Nanobody design against a DUF2294 family protein

The target was a DUF2294 family protein from Bacillaceae. The site lay on its N-terminal helix, the end of a later helix and the loop after it, and the C-terminal tail.

Target sequence: MNETSSEIEIRTLKRDIAQVYNRVNQEFYATGVRSQRVDVYDDRIIIFAKHKRVTAFKALSKNFWELTTYADAALIVEFKIKLKKIVEDVTGMKVISVLKDYDPESEDAVCVVIFDEKIL

Starting nanobody: QVQLVETGGGLVQPGGSLRLSCTASGFKINKRNMNWVRQAPGKGLEWLSGISGSTGTTYYADSVKGRFTISRDNAKNTLYLQMNSLQPDDTAVYFCARSFTIGNLEDLSYWGQGTQVTVSS

A model of the two together, with the target as the first chain:
Amino acid sequence: MNETSSEIEIRTLKRDIAQVYNRVNQEFYATGVRSQRVDVYDDRIIIFAKHKRVTAFKALSKNFWELTTYADAALIVEFKIKLKKIVEDVTGMKVISVLKDYDPESEDAVCVVIFDEKIL
Amino acid sequence: QVQLVETGGGLVQPGGSLRLSCTASGFKINKRNMNWVRQAPGKGLEWLSGISGSTGTTYYADSVKGRFTISRDNAKNTLYLQMNSLQPDDTAVYFCARSFTIGNLEDLSYWGQGTQVTVSS
């Protein structure tokens, strides 16, 4: 069965974003994601992922919870900056914003990449 | 509706030059990655060159590096391929195509109809 032009673009975008996200995750968390879903909606991509917390942060969290809370937040800031640049390079599109959060207890992450125009 | 239309093909003598144009409608060419591809008679598709939408970075296949130049005019929404030092082996139908990834034929989403380039004495 032949794909339409828009199906090709969705498939390739989802594949490329998943690869980029996993690479950036490996850089910042020293691990790839163990599960991932990428959805495309209007002008944004939504990424759901599961991955382990930075081991050192987990080890310190009971006795140094304020430090590790701040470190988790700072890591997200740097992650978003790096992800924005790589997504722009790969897709050729302009990224307006990257929104991201991570719950260390459930090991769940969500990330939304917002472009300056509709994807399709 | 996304459309790509190639022009500028024709007959040229060996050693000659041609400039191909690809005019886009339905999107801005500087907001997507764009590619040139060719198909010689009896052969498969060959990726030639690409240009990134956001950065304008250019990429070339080894077979055409130094002879072909990709460029664009964003005001005219037009992609170009300047082809110099043409040889009979460059005879092909030339296509422009849009993608999210440069250099991978299977990822090309929207194609033009192609323009014939014939290099012959």

All structures and binding outcomes came from computational prediction, and none was measured. Residues were numbered sequentially along each chain, not by an antibody scheme. Each candidate was built from and compared with the parent sequence, meaning the best design so far. Changed residues always belonged to the nanobody, and their contact partners to the target.

The first candidate combined Lys31Asp, Arg32Glu, Gly53Glu and Leu108Trp. In CDR1, Lys31 had formed a salt bridge with Asp116, while Arg32 had paired with Glu117, rested on Met93 and hydrogen-bonded to the backbone of Lys118 and Ile119. Gly53 in CDR2 had grazed Gly92, and Leu108 in CDR3 had grazed Ile8. The set was predicted to be very harmful, and no reliable pose emerged. The target's acidic tail probably repelled the two reversed charges.

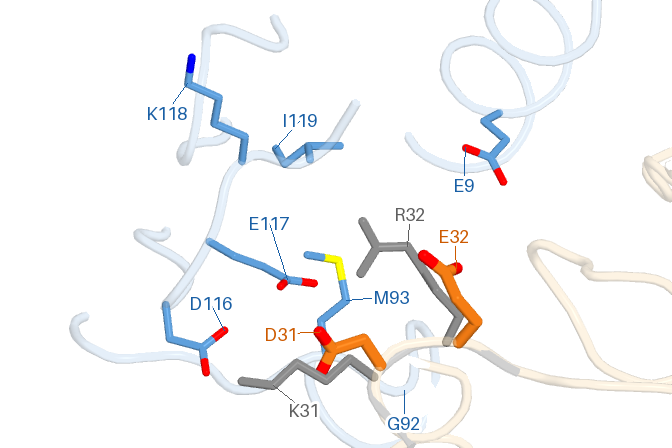
Arg32Glu and Lys31Asp overlaid on the parent's pose near target Asp116 and Glu117, with old side chains gray, new ones orange and target residues blue. These views use one predicted model apiece and draw its polar contacts as dashes; a bond that most other predictions lack is treated as absent in the text.

Gly53Ala came next, with Arg98Pro, Phe100Tyr and Thr101Ile in CDR3. Arg98 had paired with Glu9, Phe100 had nestled among Glu9, Leu13, Thr91 and Met93, and Thr101 had hydrogen-bonded to Asp16. The predicted effect was strongly harmful, leaving the nanobody's placement uncertain. Losing two polar contacts and pushing a hydroxyl into a largely nonpolar patch could both have contributed.

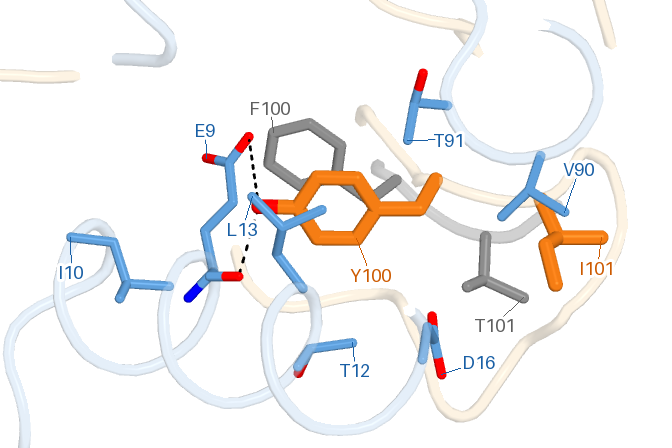
Phe100Tyr and Thr101Ile beside target Leu13, Asp16 and Thr91.

Another candidate carried Asn33Leu, Arg98Asn and Tyr110Thr. Asn33 in CDR1 had hydrogen-bonded to the Val90 backbone, and Tyr110 in CDR3 had lain against Ser5 and Glu9, the partner of Arg98. These changes were predicted to be severely harmful. No dependable complex formed, perhaps because leucine's side chain could not hydrogen-bond and asparagine offered Glu9 no opposite charge.

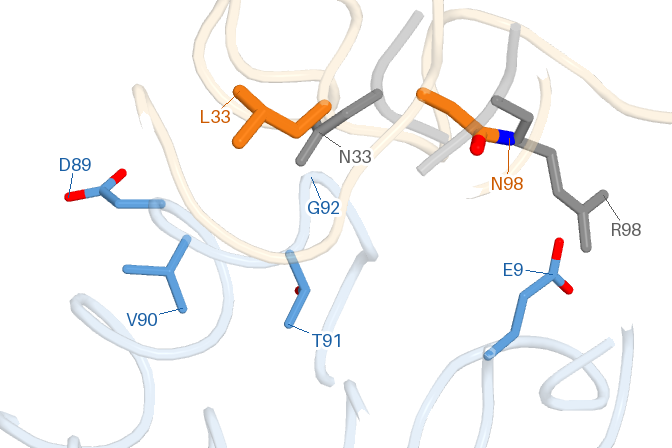
Asn33Leu and Arg98Asn with target Glu9 and Val90.

Arg32Leu, Gly53Ala and Tyr110Phe altered the arginine holding the target's tail, the glycine beside Gly92 and the ring on Ser5 and Glu9. Together they were predicted to be very harmful, with no clear pose. Leucine could reproduce none of the arginine's polar bonds, a plausible cause, though it was not tested alone.

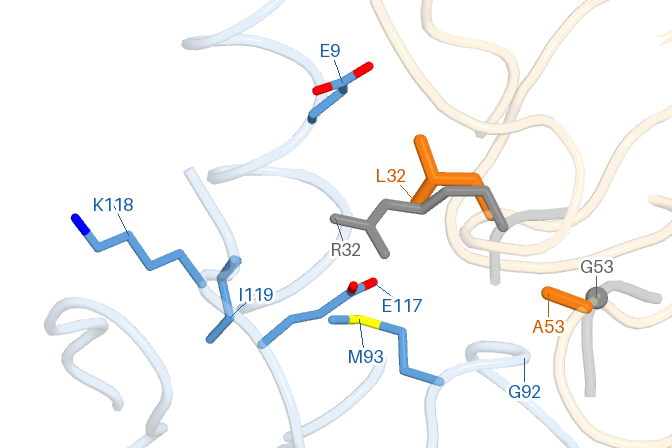
Arg32Leu and Gly53Ala near target Gly92, Met93 and Glu117.

Lys31Trp, Arg98His, Asp107His and Tyr110Arg followed. Asp107 in CDR3 had leaned on Thr12 and paired with Arg15, Lys31 had engaged Asp116, and the other two had met at Glu9. This combination was predicted to be highly harmful and could not be placed reliably. Giving up three salt bridges at once was the likely reason.

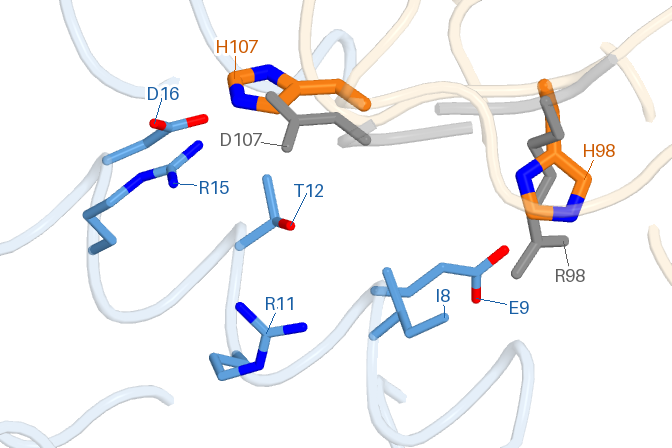
Asp107His and Arg98His facing target Glu9, Thr12 and Arg15.

The next candidate joined Ser54Thr, Phe100Pro and Thr101Ser. Ser54 in CDR2 had hydrogen-bonded to the backbone of Glu88 and Gly92, Phe100 had covered the Leu13 patch, and Thr101 had reached Asp16. In the prediction the trio was very harmful, and the pose was unresolved. Proline removed the aromatic ring and may also have distorted CDR3.

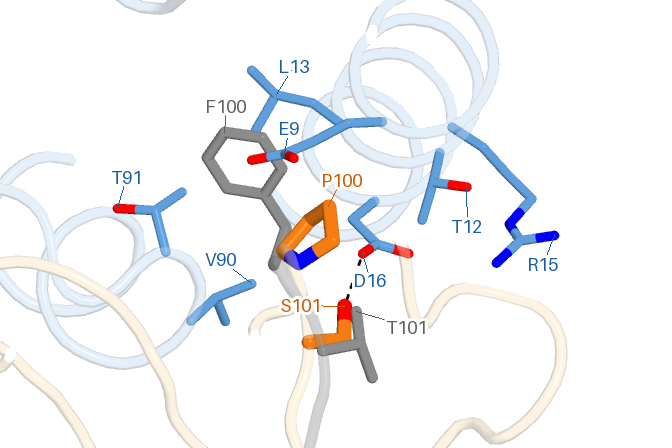
Phe100Pro and Thr101Ser by target Leu13, Asp16 and Thr91.

Ser54Glu, Asp107Thr and Tyr110Pro replaced residues that had touched the Gly92 loop, Thr12 and Arg15, and Ser5 and Glu9, respectively. They were predicted to be strongly harmful, and no trustworthy arrangement resulted. Possible causes included a new acid near the target's Glu88, a lost salt bridge and a backbone constrained by proline.

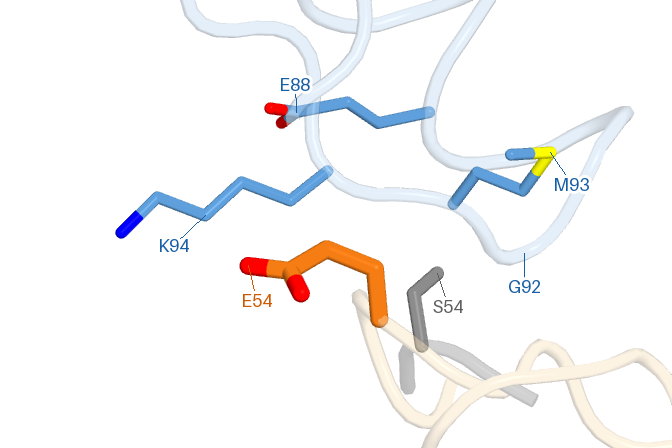
Ser54Glu beside target Glu88, Gly92 and Lys94.

Ser54Thr was then combined with Thr55Ser and Ser109Ala. Ser54 had bonded to Glu88 and Gly92, and Thr55 had brushed Asp89. Ser109 in CDR3 had sat against Ser5, Ile8 and Glu9, hydrogen-bonding to Glu9. This candidate was predicted to be helpful and became the parent sequence. Thr54 gave up Glu88 but bonded to the backbone of Gly92, Met93 and Lys94, while Ser55 made no lasting contact. Ala109 lost the Glu9 hydrogen bond yet kept the packing and a backbone bond to Ser5. A better fit along the target's loop may have explained the gain.

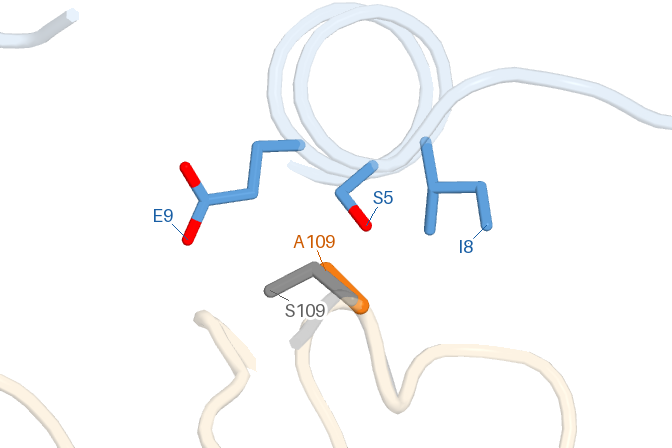
Ser109Ala against target Ser5, Ile8 and Glu9.

Onto that parent went Ile29Val, Ser52Thr, Thr101Ser and Asn104Arg. Ile29 in CDR1 and Asn104 in CDR3 had lacked stable contacts, Ser52 in CDR2 had skimmed Asp89 and Gly92, and Thr101 had bonded to Asp16. Predicted to be helpful as a group, all four were carried forward. Ser101 kept the bond, Thr52 skimmed only Asp89 and Val29 stayed out of contact. Arg104 sat near the like-charged Arg15, as did the nanobody's Asp107 near the target's Asp16, so the contacts did not explain the gain. With Ser54Thr and Thr101Ser both accepted, Phe100Pro became the main suspect in the earlier candidate containing all three.

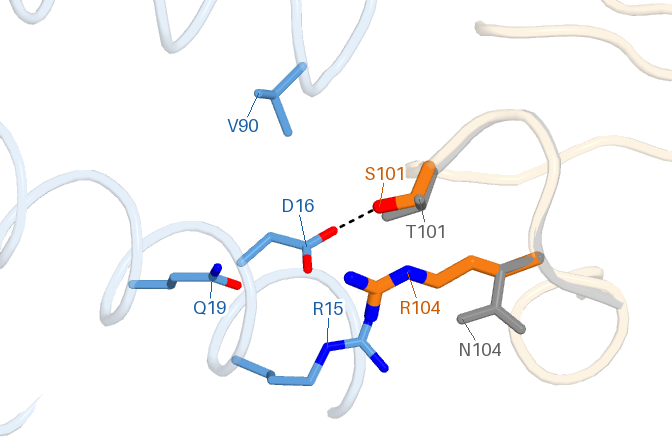
Thr101Ser and Asn104Arg near target Arg15 and Asp16.

Gly53Tyr, Ser55Ala, Leu108Tyr and Ala109Val were tried next. The first three positions had made only glancing contact with Gly92, Asp89 and Ile8, whereas Ala109 had fitted against the N-terminal helix. The changes were predicted to be very harmful and gave no settled pose. Extra bulk at nanobody position 53 or 109 may have crowded the interface.

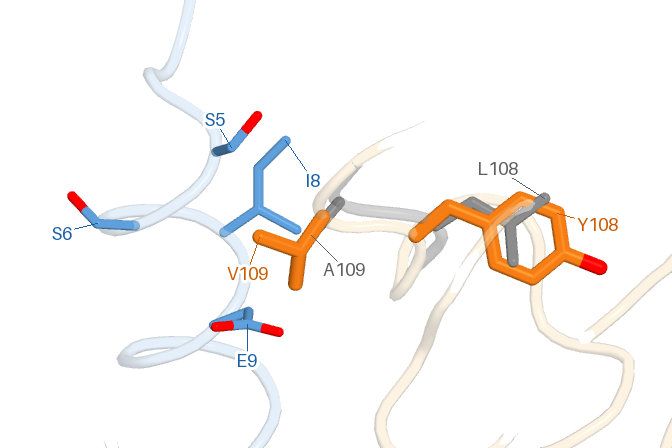
Ala109Val and Leu108Tyr overlaid on the parent's pose by target Ser5, Ile8 and Glu9.

Ser101Tyr, Asp107Phe and Leu108Arg all fell in CDR3, where the old residues had bonded to Asp16, paired with Arg15 and brushed Ile8. The outcome was predicted to be severely harmful, without a convincing complex. Two large rings in place of small polar groups probably suited this charged helix face poorly.

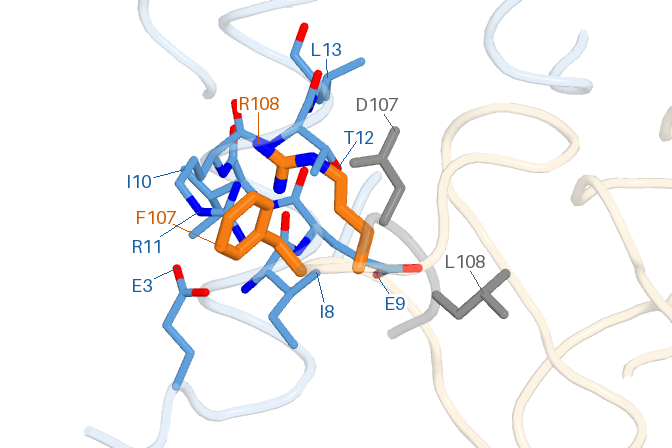
Asp107Phe and Leu108Arg overlaid on the parent's pose near target Ile8, Arg11 and Thr12.

A further candidate had Lys31Leu, Gly53Gln and Phe100Leu. In the parent sequence, Lys31 had bridged both Asp116 and Glu117, Gly53 had grazed Gly92, and Phe100 had extended its reach to Ile119. This was predicted to be very harmful. Leu31 scarcely met Glu117, and Leu100 kept only Glu9 and Leu13. Gln53 settled on Gly92 and Met93, while the nanobody's Arg32 lost Met93 and its Asn33 lost Val90. New CDR3 bonds to the target's Arg11 and Thr12 apparently could not offset the missing charge and ring.

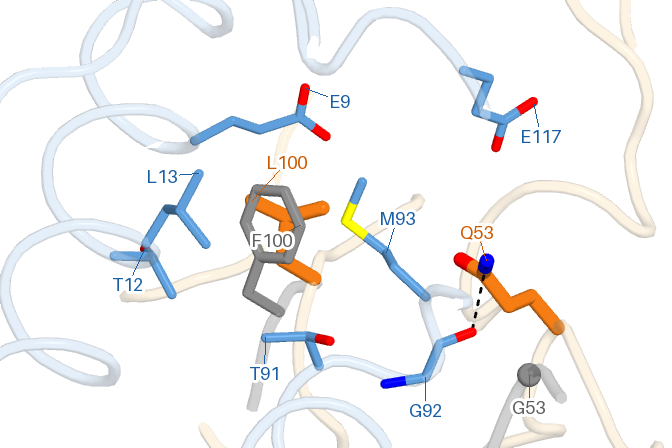
Phe100Leu and Gly53Gln with target Leu13, Gly92 and Met93.

Asn30Lys, Arg32Gln and Ala109His changed a CDR1 residue that had skimmed Gly92, the arginine on the target's tail and the alanine against Ser5, Ile8 and Glu9. Their predicted effect was highly harmful, and placement became unreliable. Glutamine lacked the charge to pair with Glu117, and histidine was possibly too large to lie against the helix.

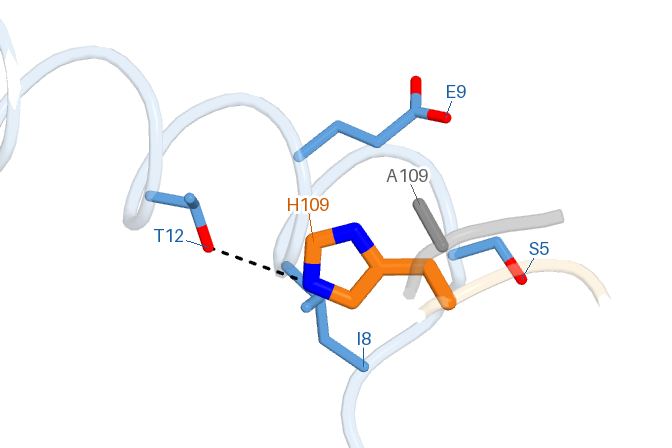
Ala109His beside target Ser5, Ile8 and Glu9.

Asn30Ser was tested with Ser99Gly and Leu105Ile in CDR3. Asn30 had lightly touched Gly92, and the other two had had no consistent partner. The candidate was predicted to be helpful and took over as the parent sequence. Of the new residues only Gly99 reached the target, grazing Glu9. Elsewhere in the nanobody, Phe100 added contact with Thr12, and Asp107 gained a salt bridge to Arg11 and no longer sat near Asp16. The benefit was probably indirect, through a shift in CDR3.

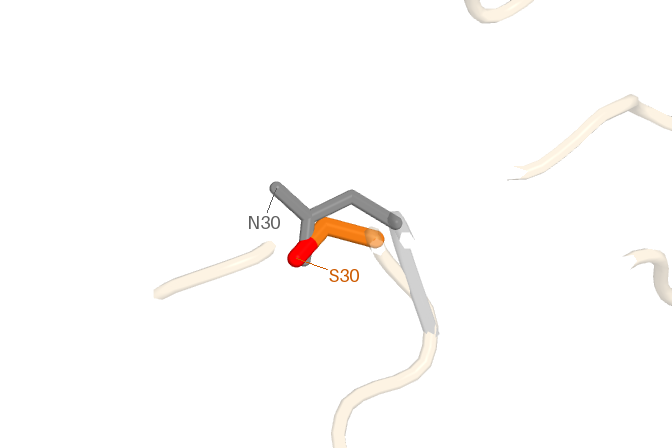
Asn30Ser, with no target residue near enough to draw.

Lys31Gln, Asp107Tyr and Leu108Trp came after that. Lys31 had paired with Asp116 and Glu117, Asp107 with Arg11 and Arg15, and Leu108 had just reached Ile8. The set was predicted to be strongly harmful, yielding no credible pose. Neutralizing both charged side chains probably loosened the hold on tail and helix together.

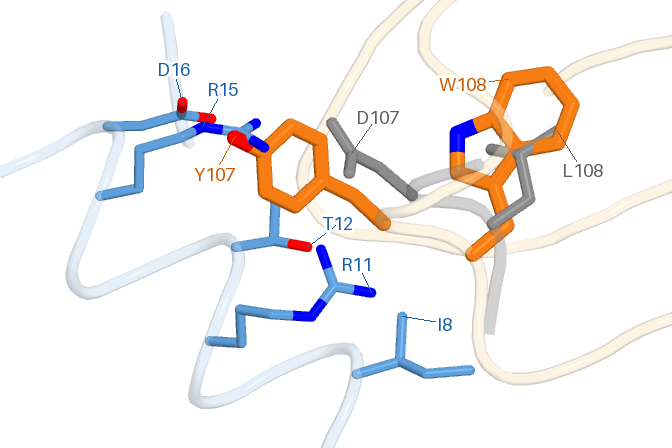
Asp107Tyr and Leu108Trp overlaid on the parent's pose near target Ile8, Arg11 and Arg15.

Asn33Ile, Ser101Glu and Asp107Thr made up another candidate. Asn33 had bonded to Val90, Ser101 had by now only skimmed Thr12, Arg15 and Asp16, and Asp107 had held both target arginines. These changes were predicted to be harmful. Ile33 rested on Thr91 and Gly92, Thr107 kept only Thr12, and the nanobody's Lys31 lost its bridge to Glu117. Glu101 paired with Arg15, perhaps partly replacing the lost acid, but also lay close to the negative Asp16.

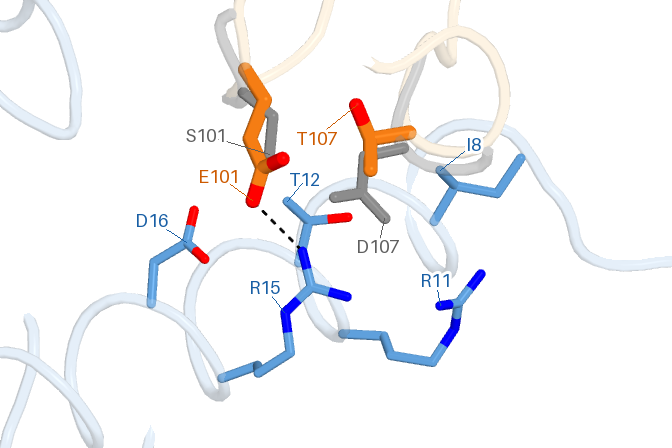
Asp107Thr and Ser101Glu facing target Arg11, Arg15 and Asp16.

Arg32Lys, Phe100Arg and Ser101Gly replaced the arginine on the target's tail, the ring spanning Leu13 and Met93, and the serine near Asp16. The combination was predicted to be very harmful. Lys32 and Gly101 held no stable contacts, and Arg100 touched only Thr12 and Leu13. The nanobody's Lys31 and Asp107 also lost their bridges to Glu117 and Arg11, respectively. Positive charge alone seemed insufficient at position 32, and arginine probably matched the nonpolar patch badly.

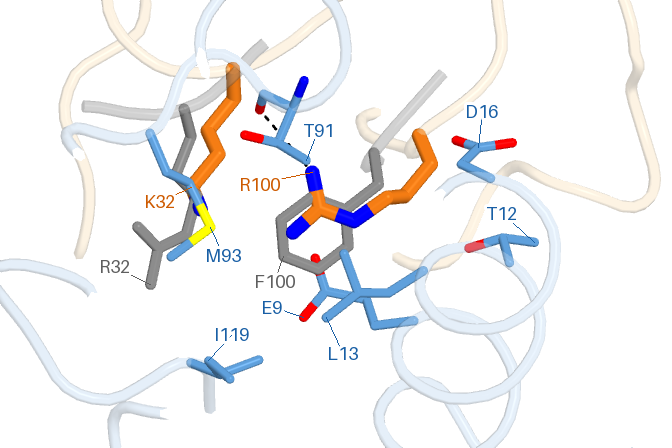
Phe100Arg and Arg32Lys with target Leu13, Met93 and Ile119.

The best design overall carried Ile29Val, Asn30Ser, Ser52Thr, Ser54Thr, Thr55Ser, Ser99Gly, Thr101Ser, Asn104Arg, Leu105Ile and Ser109Ala. Together these were predicted to be very helpful relative to the start, and the interface was modelled with confidence.

Final sequence: QVQLVETGGGLVQPGGSLRLSCTASGFKVSKRNMNWVRQAPGKGLEWLSGITGTSGTTYYADSVKGRFTISRDNAKNTLYLQMNSLQPDDTAVYFCARGFSIGRIEDLAYWGQGTQVTVSS

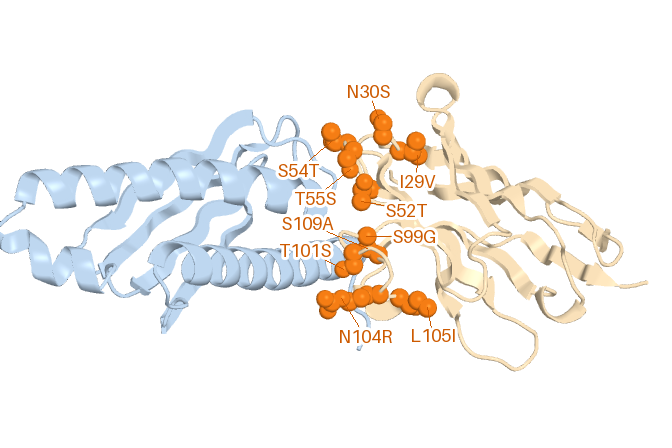
The whole final complex, with the target pale blue, the nanobody pale orange and side chains differing from the start as orange spheres.

The predictions favored a binder with an aromatic center flanked by complementary charges. The nanobody's Phe100 covered the target's Leu13, Thr91, Met93 and Ile119. Its Lys31 and Arg32 held the acidic tail, its Arg98 met Glu9, and its Asp107 paired with Arg11 and Arg15. Small polar side chains at nanobody positions 33 and 54 bonded to target backbone, while a small residue at 109 and tyrosine at 110 lay against the N-terminal helix.

Favored candidates made mostly conservative changes around this core. The predictions disfavored those that removed the paired charges, replaced Phe100, enlarged Gly53 or put bulk at nanobody positions 108 and 109, although changes always came in groups and no single one was isolated.